# Interface mutations in a minibinder designed against SecB

The starting design was a 63-residue minibinder modeled against the preprotein translocase subunit SecB from Bacillota.

Target sequence: MITQLHARRKNMEVRSKYESALILDKIEIIESSFRKKDGSLDDLELGVQVDHSLNKIGDDKFELILTTKVADQDEKVCVWVKGRAIFNTQQENMSILERNAIAILFPYIRSYISTITTQPGMAPILLPAMNIVAMLNDQKKN

Starting design: NENEPIDIDAVRGVDKDGNIILTFRAQGEELVVQVPKTDDDEIVEAIKAAAYDVFLDFVREQQ

Structure prediction before any mutation:
Amino acid sequence: MITQLHARRKNMEVRSKYESALILDKIEIIESSFRKKDGSLDDLELGVQVDHSLNKIGDDKFELILTTKVADQDEKVCVWVKGRAIFNTQQENMSILERNAIAILFPYIRSYISTITTQPGMAPILLPAMNIVAMLNDQKKN
Amino acid sequence: NENEPIDIDAVRGVDKDGNIILTFRAQGEELVVQVPKTDDDEIVEAIKAAAYDVFLDFVREQQ
């Protein structure tokens, strides 16, 4: 009882600094591939598909998996990246957590895609800013 | 209403350990994002822009 009360009061007193904070603990690219065919890649119309999952993996700890595929219709170019991020947060609103976790992880994946597609004679692939709310609404429709 | 202006106070700071702190406030709501320190200003600004849009949509949903 006393230990629990002390921990609660200490956590509540710290809440003003960290209660709504979303803390990125770890980010890693756990899988990626880049393939291209010979020939000109000029004027390709690239499509982007993003999928994610958000899972609670401990007390105040969450795992986001974010998968991004970039390819033209004929897959003359195909980039696939799976990123993983671990967040610490006392945030209770899962919609805010989900949206912000993606907002934090996606720039890292965008940067990684530019890096792995950089080579002499080819402009690197640079994804536009993602509309996270629109992406989430599409996924809820399945 | 996605076109209604909402005055969001968005502040970028750094804590004593060098971590990037992004704070968003509007209409009684607050969001704080902490990212490990980095010299990559472009990635921080990308995160700030994305989180700003997420926060704006959240505030609109509270109406």

The binder's third strand lay alongside a target strand, with backbone hydrogen bonds from V32 to target L22 and from Q34 to target L22 and L24. Binder P36, in the following loop, rested on target L24. The binder's helix, from I43 to E61, covered a largely nonpolar helical surface that included target I96, A103, I104, P107 and Y108, and E61 formed a salt bridge with target R99.

All structures and binding effects here were computed, not measured. Each mutant was built from, and compared with, the best design up to that point, called the working design.

## I47Y

The binder bearing I47Y was predicted to engage the target far less tightly than the starting design. Binder I47 had nestled against target I104, P107 and Y108, whereas the mutant could not be placed reliably. The larger, hydroxyl-bearing ring probably did not fit between the helices.

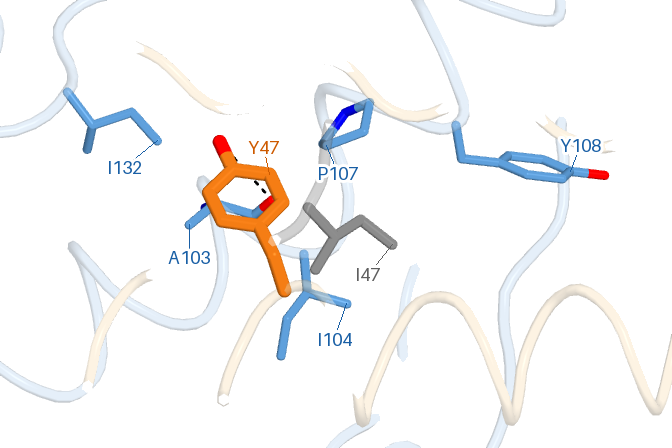
Binder I47Y, with the old side chain in gray, the new one in orange, and target residues including I104, P107 and Y108 in blue. The close-ups each come from a single predicted structure, whose polar contacts are dashed; the text follows the consensus of the predictions, so the two can differ.

## Q34K/I43D

Per the model, Q34K/I43D probably lowered affinity sharply. Binder Q34 had paired with the target strand and touched I23, while I43 had lain against target P107 and Y108. The mutant had no dependable binding geometry. A carboxylate on that nonpolar patch was a plausible cause, but neither mutation was tested alone.

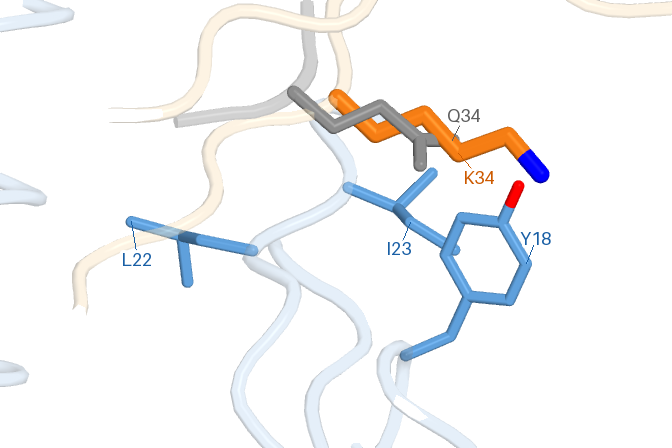
Binder Q34K beside target Y18, L22 and I23.

## V32W

The computed binding outcome for V32W, relative to the working design, was a large loss. Binder V32 had touched target A21 and hydrogen-bonded to the backbone of L22. With tryptophan, the binder's placement became uncertain, perhaps because a bulky indole in place of a strand-favoring valine disturbed the pairing.

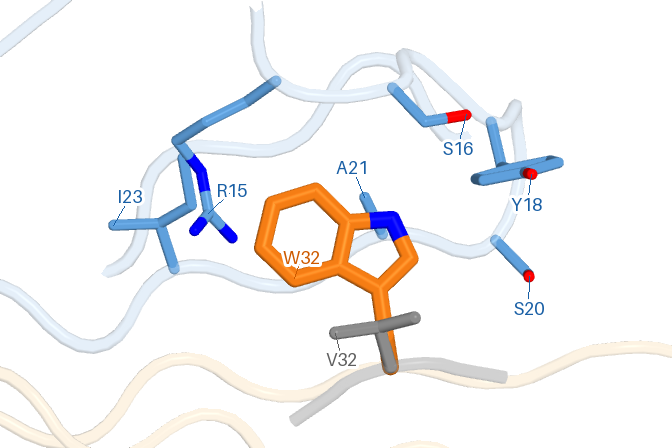
Binder V32W among target R15, Y18, A21 and I23.

## I43Y

I43Y, compared with the working design, was predicted to reduce affinity. The isoleucine had rested on target P107 and Y108, and no trustworthy arrangement emerged for tyrosine. This part of the binder's helix seemed better served by a compact aliphatic side chain.

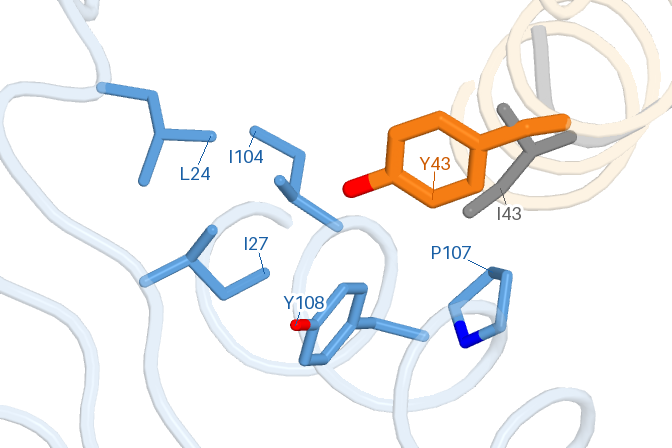
Binder I43Y facing target I27, P107 and Y108.

## P36E

The binder bearing P36E was expected to hold the target much less tightly than the working design. Proline had leaned on target L24, but the glutamate's contacts could not be assigned with confidence. Loosening the loop and placing a charge beside leucine may both have been costly.

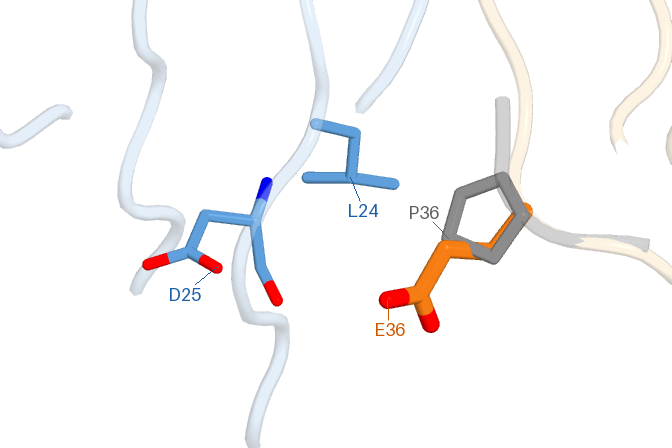
Binder P36E, laid onto the earlier design's pose, near target L24 and D25.

## D39M

Per the model, D39M probably boosted affinity greatly. D39, in the binder's loop, had made no lasting target contact, whereas methionine reached target I27 and Y108. The binder shifted, its I43 gaining target S111 and its I47 losing Y108. A flexible nonpolar chain apparently covered surface that aspartate could not use. D39M entered the working design.

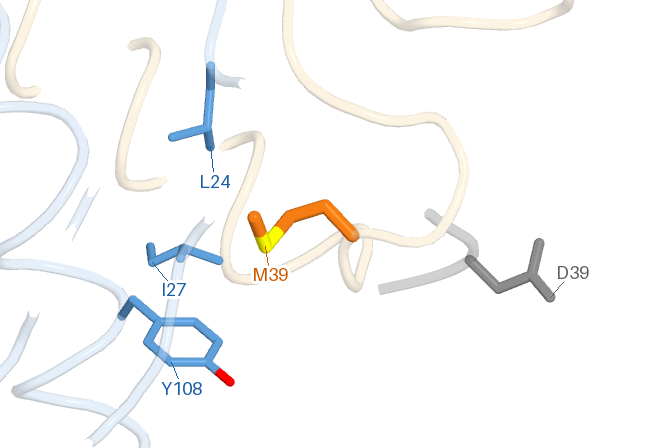
Binder D39M with target L24, I27 and Y108, the earlier binder laid onto the mutant's pose.

## A46M/D57N

The predicted outcome for A46M/D57N, with the working design as the point of comparison, was a loss. In a shifted pose, M46 in the binder's helix kept alanine's contact with target P107 and added R110, while N57 touched target V133 as aspartate had. These contacts did not explain the decline or single out either mutation.

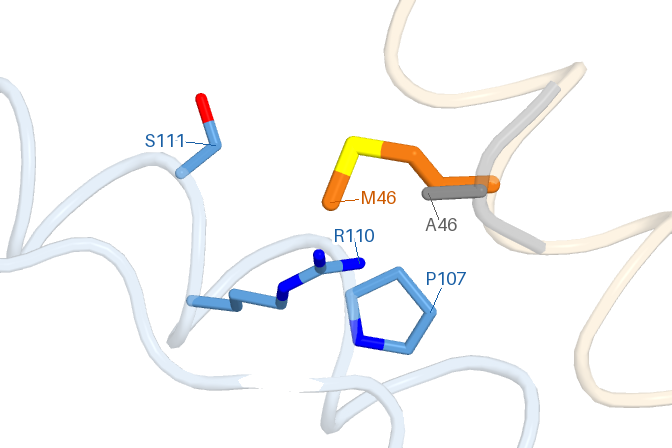
Binder A46M beside target P107, R110 and S111.

## L31Y

L31Y was predicted to reduce affinity far below that of the working design. On the binder's third strand, tyrosine retained leucine's packing against target N100 and added a hydrogen bond to it. The binder moved, and its V54 traded target I132 for N100. The new bond may not have repaid that displacement or the cost of taking a hydroxyl out of water.

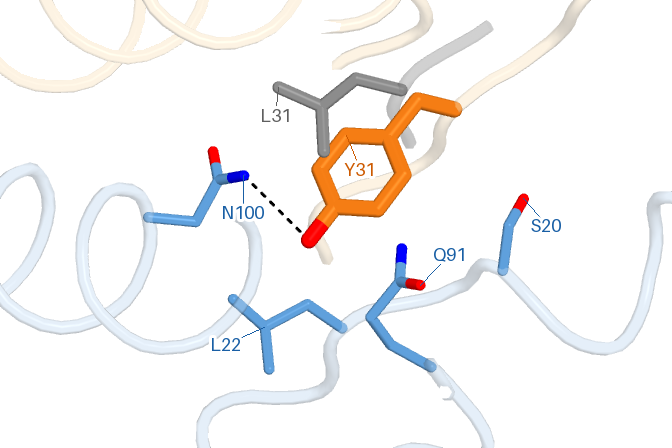
Binder L31Y among target S20, L22, Q91 and N100.

## I43L

The binder bearing I43L was modeled as engaging the target less tightly than the working design. Isoleucine had touched target Y108 and S111, whereas leucine met P107 and Y108. The pose changed, and binder M39 lost target I27 and Y108. Merely moving a side-chain branch thus appeared to unseat the neighboring loop.

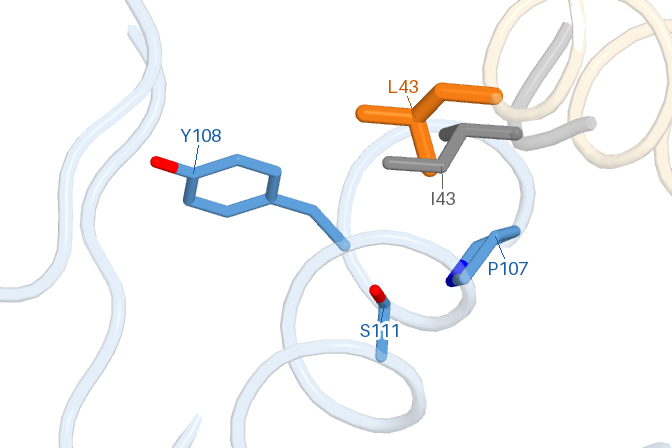
Binder I43L against target P107, Y108 and S111.

## V54A

Per the model, V54A probably lowered affinity severely. V54, in the binder's helix, had spanned target R99 and I132, but alanine reached only R99. As the binder resettled, its A46 left target P107 and its D57 left target V133. Valine's bulk likely helped seat the whole helix.

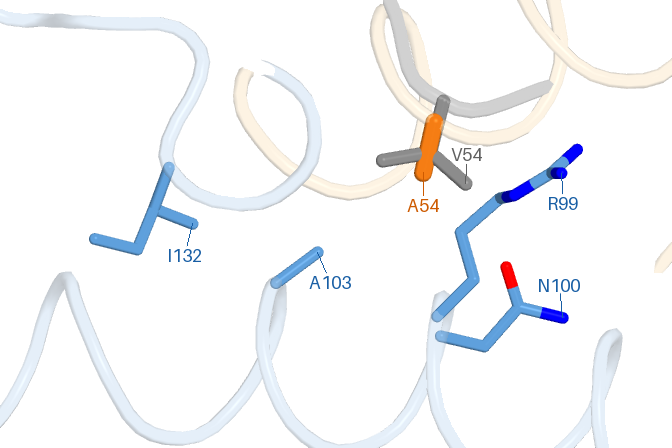
Binder V54A with target R99, N100, A103 and I132.

## V14E/L31F

The computed outcome for V14E/L31F was about even with the working design, which was retained. Position 14, on the binder's first strand, had no persistent target contact with either side chain. F31 kept target N100 and added L22 in an altered pose. The contrast with L31Y suggested that tyrosine's hydroxyl, more than its ring, had been the problem, although V14E complicated the comparison.

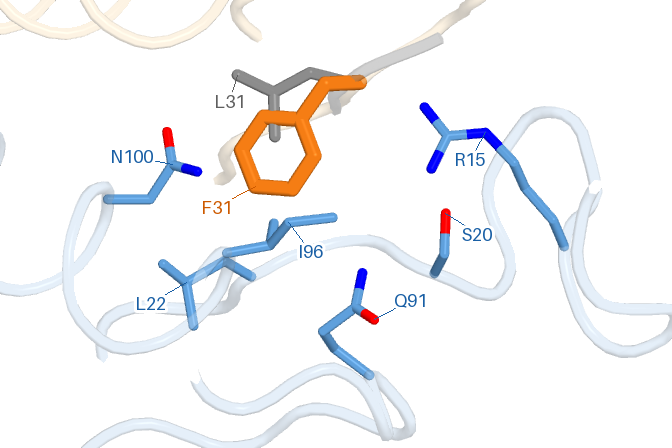
Binder L31F near target L22, I96 and N100.

## V35L/D57Q

V35L/D57Q, compared with the working design, was predicted to enhance affinity. V35, on the binder's third strand, had only grazed target L24, whereas the longer leucine packed against it. Binder Q57 kept aspartate's contact with target V133, and M39 lost target Y108 as the pose shifted. Fuller nonpolar packing or removal of a charge beside V133 could have helped, but their effects were not separated. Both mutations were carried forward.

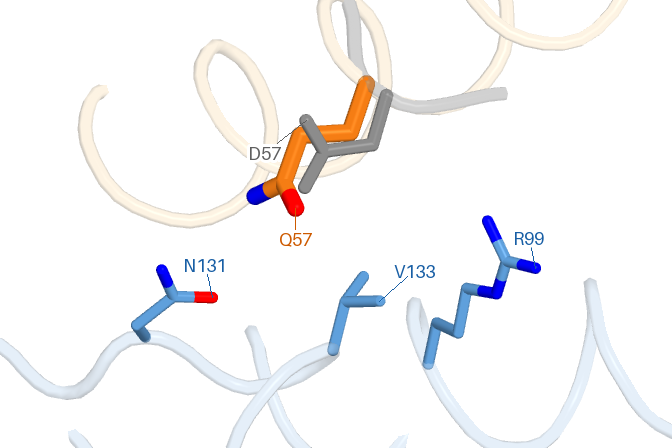
Binder D57Q beside target R99, N131 and V133.

## A51L

The binder bearing A51L was predicted to engage the target more tightly than the working design. From the binder's helix, alanine had scarcely reached target A103, while leucine contacted N100, A103 and I104. Binder V33 gave up target I104, but leucine seemed to more than compensate by filling spare room. A51L joined the working design.

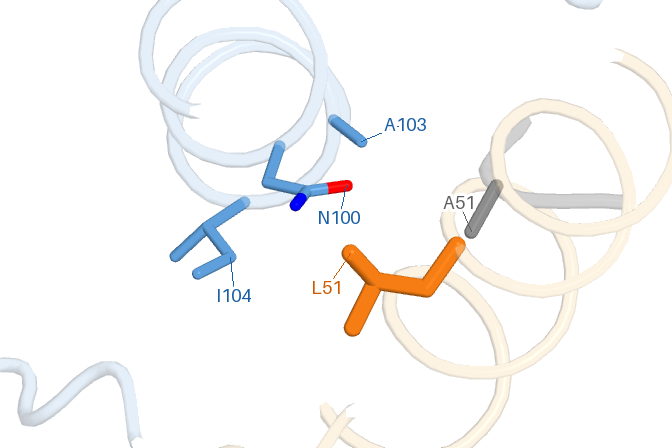
Binder A51L facing target N100, A103 and I104.

## L51F

Per the model, L51F probably lowered affinity. Phenylalanine kept leucine's partners and added target L22. Binder L35 gained target I104 and Q57 hydrogen-bonded to target N131, while L31 lost target N100. The added contacts did not account for the result, though the rigid ring may have crowded a space that suited leucine.

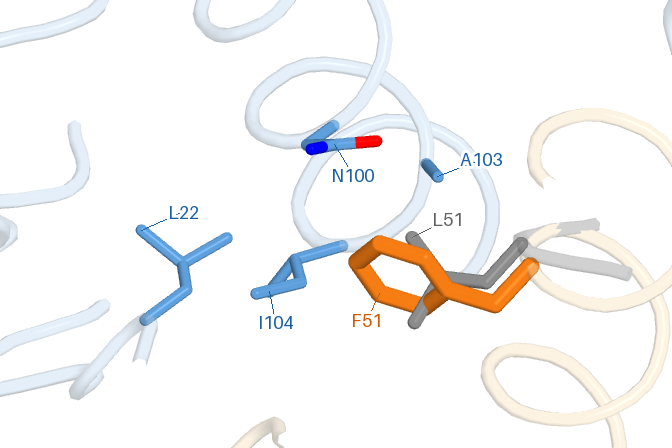
Binder L51F among target L22, N100, A103 and I104.

## Q34L

The predicted outcome for Q34L, against the working design, was essentially no change, and glutamine was kept. Leucine preserved the backbone hydrogen bonds to target L22 and L24 and the packing on I23. This strand position probably contributed mainly through its backbone.

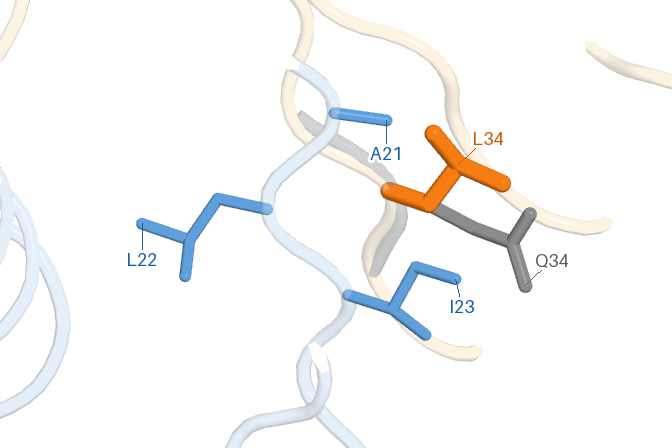
Binder Q34L alongside target A21, L22 and I23.

## A50D

A50D, compared with the working design, was predicted to roughly preserve affinity and was not adopted. Aspartate touched target A103 as alanine had, and A46, also in the binder's helix, regained target P107. The contacts left unclear why a charge was tolerated here.

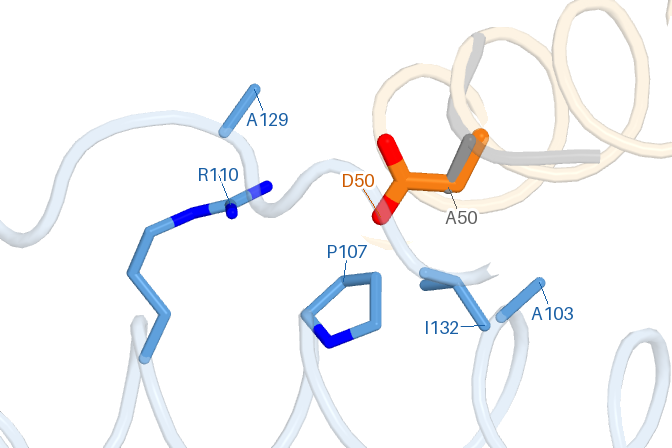
Binder A50D near target A103, P107, R110 and I132.

## Final design: V35L/D39M/A51L/D57Q

The best design overall carried V35L/D39M/A51L/D57Q. It was predicted to bind far better than the starting design, with a confidently modeled interface.

Final sequence: NENEPIDIDAVRGVDKDGNIILTFRAQGEELVVQLPKTMDDEIVEAIKAALYDVFLQFVREQQ

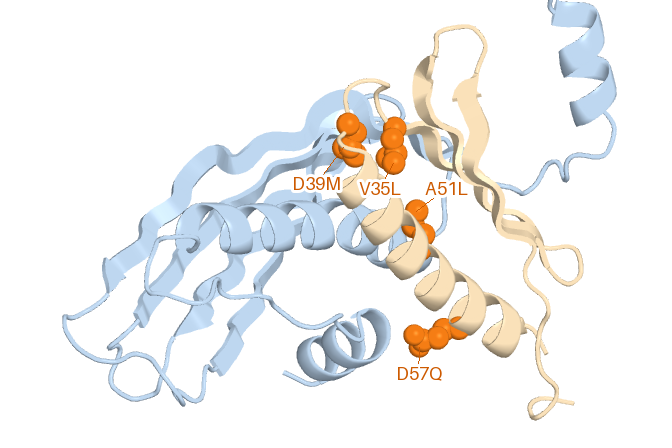
The whole final complex, with the target in pale blue, the binder in pale orange, and side chains that differ from the start as orange spheres.

## What the predictions favored

The predictions favored a binder that paired with the target's strand and laid well-fitted aliphatic side chains across its helices. Binder V32 and Q34 supplied the backbone pairing, with leucine also acceptable at 34. Binder L35 and P36 covered target L24, and M39 extended the nonpolar contact to target I27.

Along the binder's helix, the preferred side chains were isoleucine at 43 against target Y108 and S111, isoleucine at 47 against I104 and P107, leucine at 51 against N100, A103 and I104, and valine at 54 against R99 and I132. Binder Q57 lay on target V133 but was favored only in combination with L35. Binder F58 on target I96 and the E61 salt bridge to target R99 were present at both start and finish, though never varied.

The models argued against tyrosine at binder positions 31, 43 and 47, tryptophan at 32, glutamate at 36 and, less certainly, aspartate at 43. Shape appeared to matter as much as hydrophobicity: leucine could not stand in for I43, alanine seemed too small at 54, and position 51 preferred leucine to both alanine and phenylalanine.